The target is an Lrp/AsnC family transcriptional regulator from a Chloroflexota bacterium.

Target sequence: MCWLEGVGRGRKVHMRAYVLVGTQGDARQVVQKIRALKGVKEADAVWGPSDVIALVEVDSWQELSDLVAGHMRAIAGVTSTDTRIVL

Starting antibody Fv, numbered sequentially along each chain: VH: QVQLLESGAELARPGASVKLSCKASGYVSKYGETQWVRQRPGQGLEWIGAIDMSTGKTRYSQKFKGKATLTADTSSSTASMQLSSLASEDSAVYYCARTSISYEYWGQGTSVTVSS VL: DIQMTQSPSSLSASLGGKVTITCKANQDVDRFLAWYQHKPGKGPRLLIYYASSLGSGISSRFSGSGSGRDYSFSISNLEPEDAATYYCLQFLYLPDTFGGGTKLEIK

In silico complex, binder last:
């Protein structure tokens, strides 16, 4: 279980999250690139309001931020991310 | 600091199998991967494959399918690679790495020598 | 398989100097490229991840840049312990593939 308030930077807390990814262009190419990032366990193109859903596993808030904001959003064709932490 | 403890050097005859192990000492995430790389004498590094430590899912270089079999024991934080049907070209130093977003630790290498 | 052409294959440089090594992929690898240091008797060491991100605990004397097919790696203010073989690795397309390596000697 992840604690949000009062937790120091770098504290080890295992987290799972689904990342809902908006894409422009070929979603299959985006899925392939998302799957190549460390921390991504699954990623699939899906039917619905989001184009890709990725399952990620990380050990800190900093790792989650690095993965999503630092690496996923840098992939050509990614237009948005929406991270849903698993309780 | 985490260290990866690789199994000791192997001498094998052609056609035999060996099993190399790679155990993490210290804290590592249960959700990282173990990757395997080799270096043949006088050659560069070659990627063999990877195994997800929590799910056991594997990815292999096509060159090593049927040659290498990767397994993981999450409870002991140990990954293993079995090399089968050994031939002289399989003589190399084999490295393991335990990887996650925030870290990458490497073993010192295990020498495998296949002699006729 | 993606071919990574690494240049030069070897070089020699003086303490305190700067070197630059390049890798060219035969397909676009979109910054899914890492740089490693390898010394005999030791495991490889990750220096640069995702083309330009410094690995954990790695000196800022190491740097990487590039996009598409063309990538560069530099070491500034060379130290004796920088003598090693350096490899690029693309990790976008299976199988991951290393460049041929660059052996760096410090004179």
């Amino acid at each position: 279980m992840c604690w949000l308030e009062g937790v120091g930077r770098g504290r080890k807390v295992h987290m799972r999250a689904y990342v809902l990814v908006g894409t422009q262009g070929d979603a299959r190419q985006v899925v392939q690139k998302i799957r190549a990032l460390k921390g991504v366990k699954e990623a699939d193109a899906v039917w619905g309001p989001s184009d890709v859903i990725a399952l990620v596993e990380v050990d800190s808030w900093q790792e989650l931020s690095d993965l999503v904001a630092g690496h996923m959003r840098a992939i050509a064709g990614v237009t948005s991310t929406d991270t849903r932490i698993v309780l | 600091q985490v260290q990866l403890l690789e199994s000791g050097a192997e001498l094998a005859r052609p056609g035999a199998s060996v099993k190399l192990s790679c155990k993490a000492s210290g804290y590592v995430s249960k959700y990282g991967e173990t990757q395997w790389v080799r270096q043949r004498p006088g050659q560069g590094l070659e990627w063999i494959g990877a195994i997800d430590m929590s799910t056991g899912k594997t990815r292999y270089s096509q060159k090593f399918k049927g040659k290498a079999t990767l397994t993981a024991d999450t409870s002991s934080s140990t990954a293993s690679m079995q090399l089968s049907s050994l031939a002289s070209e399989d003589s190399a130093v084999y490295y393991c790495a335990r990887t996650s977003i925030s870290y990458e630790y490497w073993g010192q290498g295990t020498s495998v020598t296949v002699s006729s | 398989d993606i071919q990574m052409t690494q240049s030069p294959s070897s070089l020699s440089a003086s303490l305190g100097g700067k070197v630059t090594i390049t890798c060219k992929a035969n397909q676009d690898v979109d910054r899914f490229l890492a740089w490693y240091q390898h010394k005999p008797g030791k495991g490889p060491r990750l220096l640069i991840y995702y083309a330009s991100s410094l690995g954990s605990g790695i000196s800022s004397r190491f740097s990487g840049s590039g996009s598409g097919r063309d990538y560069s790696f530099s070491i500034s203010n060379l130290e004796p312990e920088d003598a090693a073989t350096y490899y690029c690795l693309q990790f976008l397309y299976l199988p991951d593939t290393f460049g041929g390596g660059t052996k760096l000697e410090i004179k």

All structures and effects are computed rather than measured, with each effect judged by comparing predicted interfaces.

What does light-chain Y50R do to complex formation with the target?

Prediction: Complex formation is favoured. This CDR-L2 position rests against target H71 as either tyrosine or arginine, while heavy-chain I101 loses its packing against target G39 and V58. These contacts do not explain the gain. The variant becomes the baseline, the design on which further changes are built and judged.

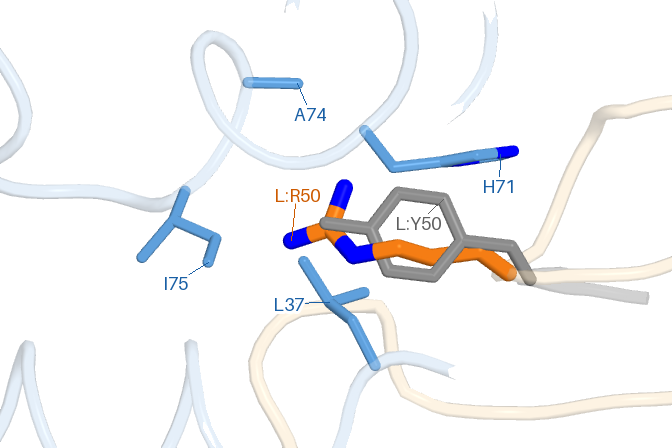
Light-chain Y50R, with the old side chain in gray, the new one in orange, and target L37, H71, A74 and I75 in blue. Here and below, any dashes link polar atoms that lie close in one sampled model; some don't hold up in repeat predictions, and the text doesn't count them.

Is the heavy-chain D52Q/S102W variant a stronger binder?

Prediction: No, it is expected to be far weaker. In the baseline, heavy-chain D52 forms a salt bridge with target K41, and heavy-chain S102 hydrogen-bonds to target E63. The variant cannot be placed reliably on the target. Glutamine removes a charge and tryptophan replaces a small hydroxyl group with bulky rings, so either could be responsible.

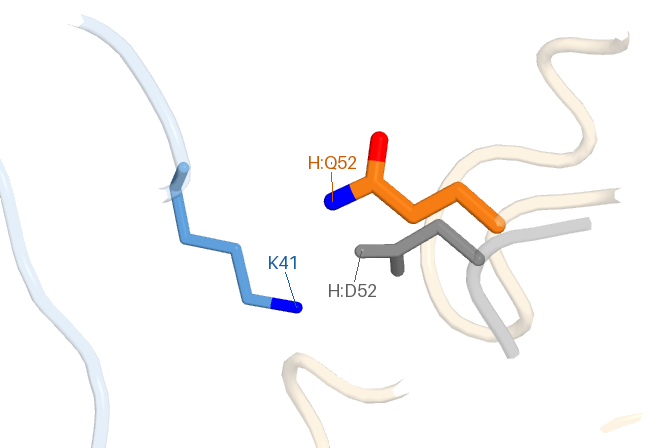
Heavy-chain D52Q near target K41, overlaid on the baseline pose.

Is heavy-chain T99R a gain, a loss or a wash?

Prediction: A large loss. This CDR-H3 threonine only grazes target K38, and with arginine no dependable binding mode emerges. A long, positive side chain beside a lysine plausibly brings both crowding and repulsion.

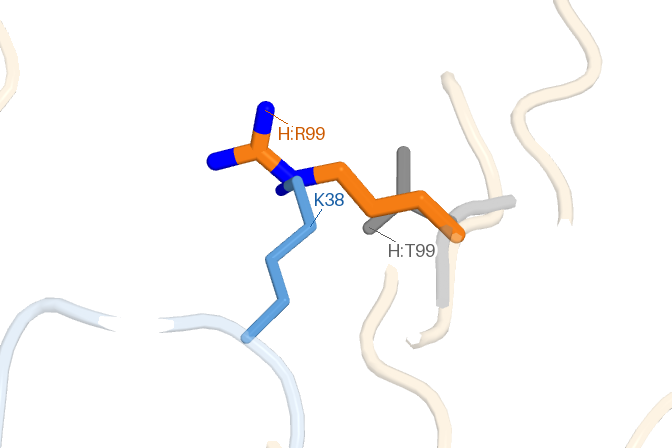
Heavy-chain T99R near target K38, overlaid on the baseline pose.

If heavy-chain S29V/light-chain Y49L were built, would it beat the baseline?

Prediction: Probably not; it would fall far short. Heavy-chain S29 hydrogen-bonds to target D59. Light-chain Y49, a framework residue, packs against target K38 and H71 and hydrogen-bonds to that lysine's backbone. Neither replacement keeps a steady contact, and the binder shifts. Both remove a hydroxyl, which may explain the loss, though their shares cannot be separated.

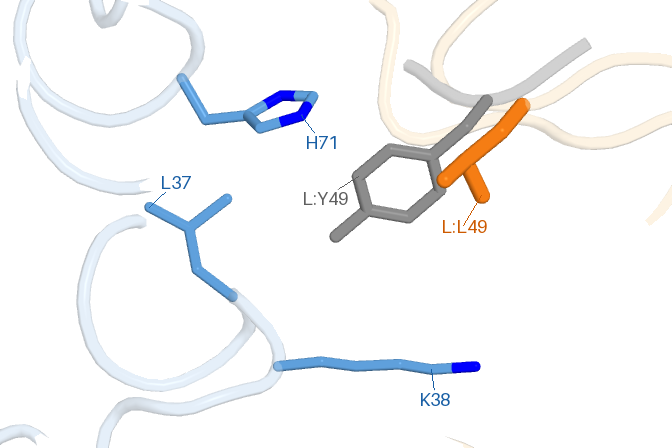
Light-chain Y49L with target L37, K38 and H71.

How does light-chain D30L affect binding strength?

Prediction: Computed binding strength drops sharply. The CDR-L1 aspartate lies against target K33 and forms a salt bridge with it, whereas leucine leaves the docking uncertain. Leucine has a similar branched shape but no charge, suggesting that the ion pair matters.

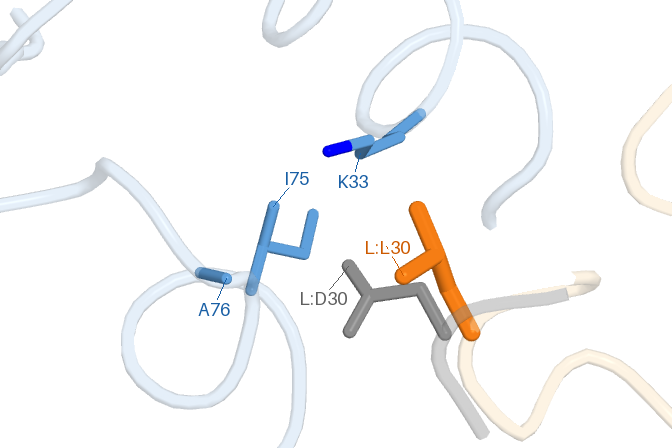
Light-chain D30L with target K33, I75 and A76.

Should heavy-chain I101P be considered a gain-of-binding variant?

Prediction: No, modelled binding is far poorer. The CDR-H3 isoleucine touches target K38 and E63, and the proline variant has no well-defined fit. Proline restricts the backbone and removes its amide hydrogen, so it may distort a loop that also carries the contacts of heavy-chain S102 and E104.

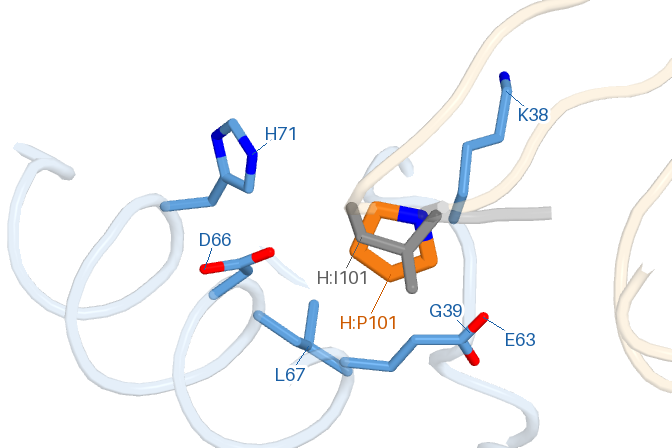
Heavy-chain I101P with target K38, E63 and L67.

What happens to complex formation with heavy-chain D52L?

Prediction: It is strongly disfavoured. Leucine cannot form the CDR-H2 aspartate's salt bridge to target K41, and no convincing complex results. Here the position changes alone, which supports the inference that this lysine needs an acidic partner.

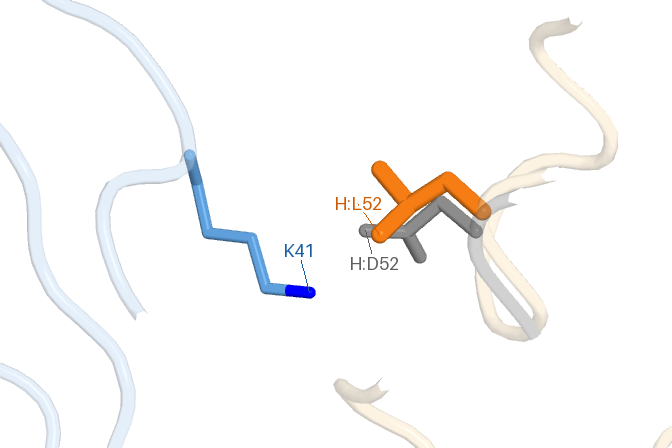
Heavy-chain D52L near target K41, overlaid on the baseline pose.

Does light-chain L92V/Y93P make a stronger binder?

Prediction: No, it is expected to bind about as well. In CDR-L3, valine keeps the leucine's contact with target K33 and also reaches target Q32, while proline retains little of the tyrosine's contact with that glutamine. These positions seem tolerant, although the changes could offset each other. The baseline stays as it is.

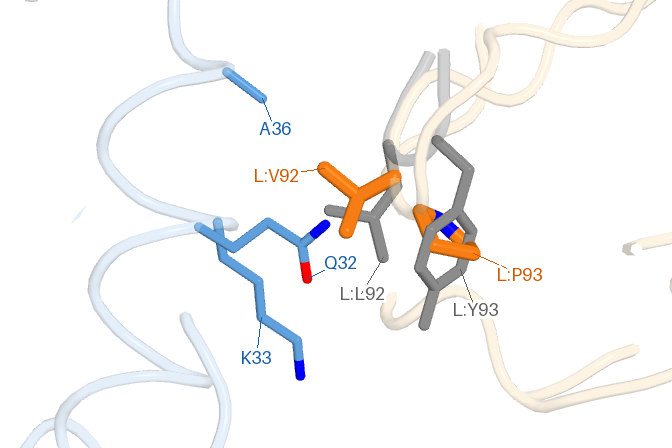
Light-chain L92V/Y93P with target Q32, K33 and A36.

Heavy-chain D52N/light-chain F91E: gain, loss or wash?

Prediction: A large loss. Asparagine keeps the aspartate's size but lacks the charge that pairs with target K41. Light-chain F91 only brushes target A36, though glutamate there might disturb the antibody's own packing. The variant's placement is unreliable, and the missing salt bridge may be enough to account for that.

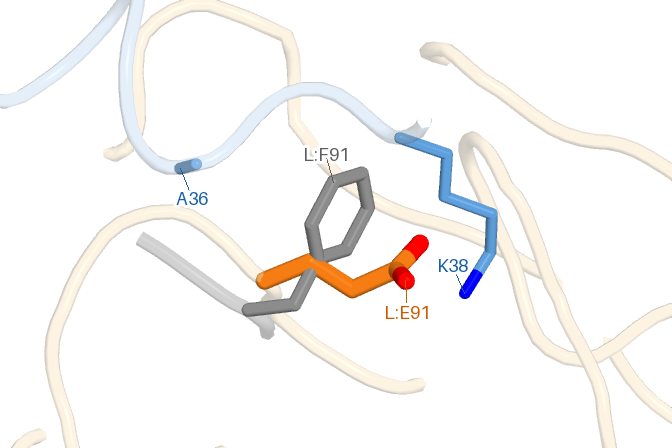
Light-chain F91E near target A36 and K38, overlaid on the baseline pose.

Would light-chain F32S, once built, bind better than the baseline?

Prediction: Probably not; it is expected to trail by a wide margin. The CDR-L1 phenylalanine covers a largely nonpolar patch formed by target K33, A36, L37 and I75. With serine, no clear binding arrangement appears, probably because it is too small and polar to cover that surface.

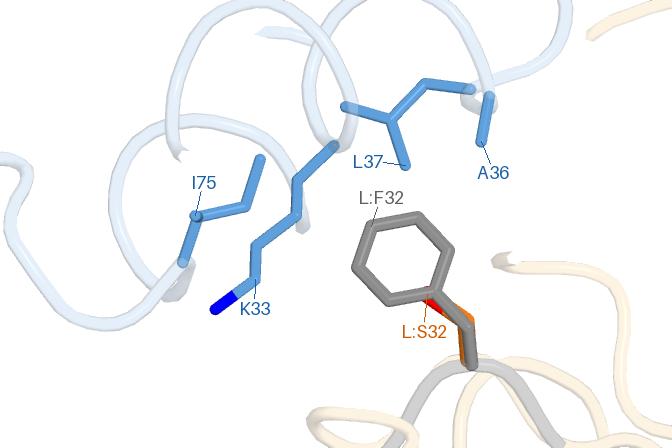
Light-chain F32S near target K33, A36, L37 and I75, overlaid on the baseline pose.

What is the impact of heavy-chain D52S/S102G on binding strength?

Prediction: Modelled binding strength falls steeply. The first change removes the charge facing target K41, the second removes the hydroxyl bonded to target E63, and the complex becomes uncertain. The result fits the other replacements of heavy-chain D52, so it does not establish how much glycine costs.

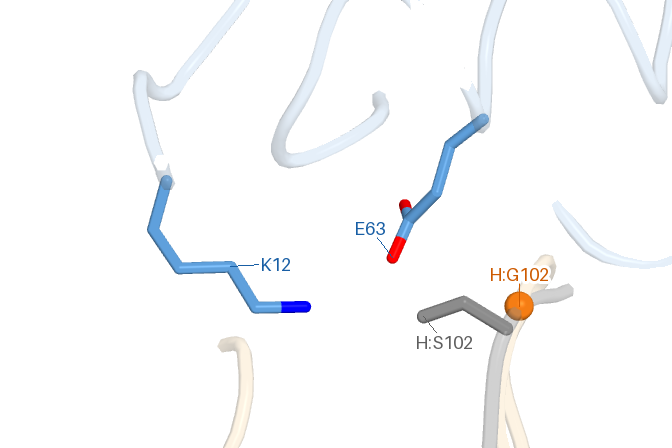
Heavy-chain S102G with target K12 and E63, overlaid on the baseline pose.

Does heavy-chain Y31N/light-chain V29I count as a gain-of-binding variant?

Prediction: Yes, it gains computed binding. In CDR-H1, asparagine preserves the backbone hydrogen bond to target K41 and the packing against target E57, but gives up the tyrosine's packing against target H14. Light-chain position 29 has no steady target contact before or after, so any effect there is presumably indirect. The contacts do not show which change helps. Both enter the baseline.

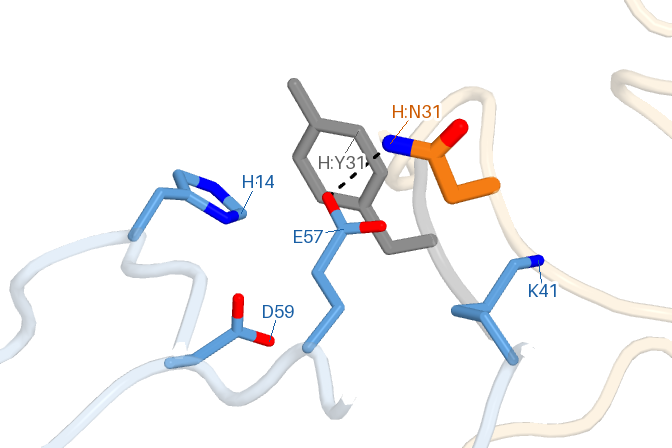
Heavy-chain Y31N with target H14, K41, E57 and D59.

How does complex formation respond to heavy-chain S29L?

Prediction: It is strongly disfavoured. This CDR-H1 serine has no steady target contact in the current baseline, yet the leucine variant cannot be docked with confidence. The serine's earlier hydrogen bond to target D59 hints at a polar site that suits hydrophobic side chains poorly. That would also fit the variant containing heavy-chain S29V.

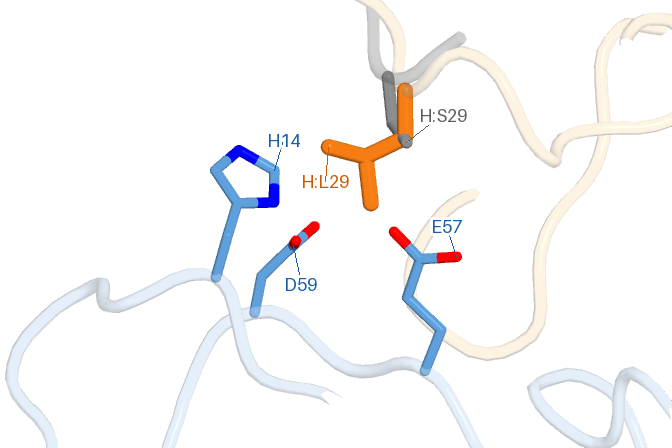
Heavy-chain S29L near target H14, E57 and D59, overlaid on the baseline pose.

Is heavy-chain I101V/light-chain D96E a stronger binder?

Prediction: Yes, it is expected to be stronger. The baseline isoleucine leans on target K38, whereas valine sits against target E63 and L67. The shorter side chain may let CDR-H3 settle more comfortably. Neither acid at light-chain position 96 holds a target contact, but an indirect contribution remains possible. Both changes join the baseline.

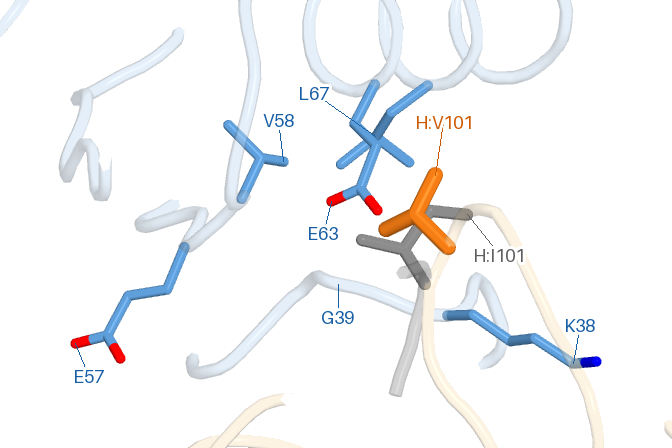
Heavy-chain I101V with target K38, E63 and L67.

Is heavy-chain V101M/light-chain R50Q a gain, a loss or a wash?

Prediction: A loss. Methionine keeps the valine's contacts and adds target K38, V58, D66 and H71. Glutamine lies against target H71, as arginine does, and adds hydrogen bonds to its side chain and backbone. However, hydrogen bonds disappear between heavy-chain N31 and target H14, and between heavy-chain S54 and target K41. The local additions may come at the expense of fit elsewhere, though neither change can be blamed alone. Neither is kept.

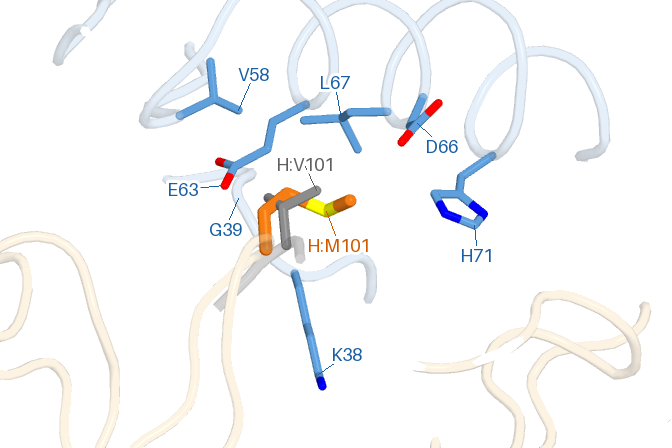
Heavy-chain V101M with target K38, V58, E63, D66, L67 and H71.

The best design carries heavy-chain Y31N/I101V and light-chain V29I/Y50R/D96E. Its interface is modelled with confidence, and it is predicted to bind far better than the starting antibody.

Final sequence: VH: QVQLLESGAELARPGASVKLSCKASGYVSKNGETQWVRQRPGQGLEWIGAIDMSTGKTRYSQKFKGKATLTADTSSSTASMQLSSLASEDSAVYYCARTSVSYEYWGQGTSVTVSS VL: DIQMTQSPSSLSASLGGKVTITCKANQDIDRFLAWYQHKPGKGPRLLIYRASSLGSGISSRFSGSGSGRDYSFSISNLEPEDAATYYCLQFLYLPETFGGGTKLEIK

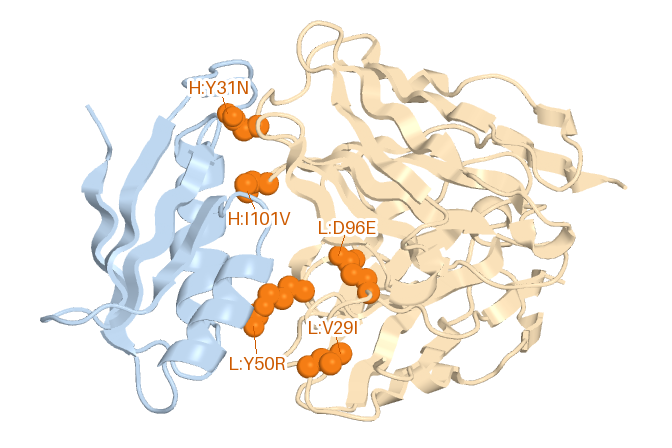
The final complex, with the target in pale blue, the binder in pale orange, and side chains that differ from the start as orange spheres.

Against this target, the predictions favour acidic side chains facing its lysines: heavy-chain D52 at target K41 and light-chain D30 at target K33. Heavy-chain E104 pairs similarly with target K38, although it is untested. They also favour a large nonpolar side chain, light-chain F32, over target A36, L37 and I75, and arginine rather than tyrosine at light-chain position 50, beside target H71.

Hydroxyl groups appear worth keeping at heavy-chain S29 and S102 and light-chain Y49, which bond to target D59, E63 and the K38 backbone respectively. The evidence for the last two comes only from paired changes, as does the support for asparagine at heavy-chain position 31 and a compact valine at heavy-chain position 101. Light-chain positions 92 and 93 appear to allow some variety.

The predictions argue against neutralising the salt bridges, shrinking light-chain F32, or placing leucine at 29, arginine at 99 or proline at 101 in the heavy chain. They also suggest caution with added contacts that come with lost hydrogen bonds elsewhere.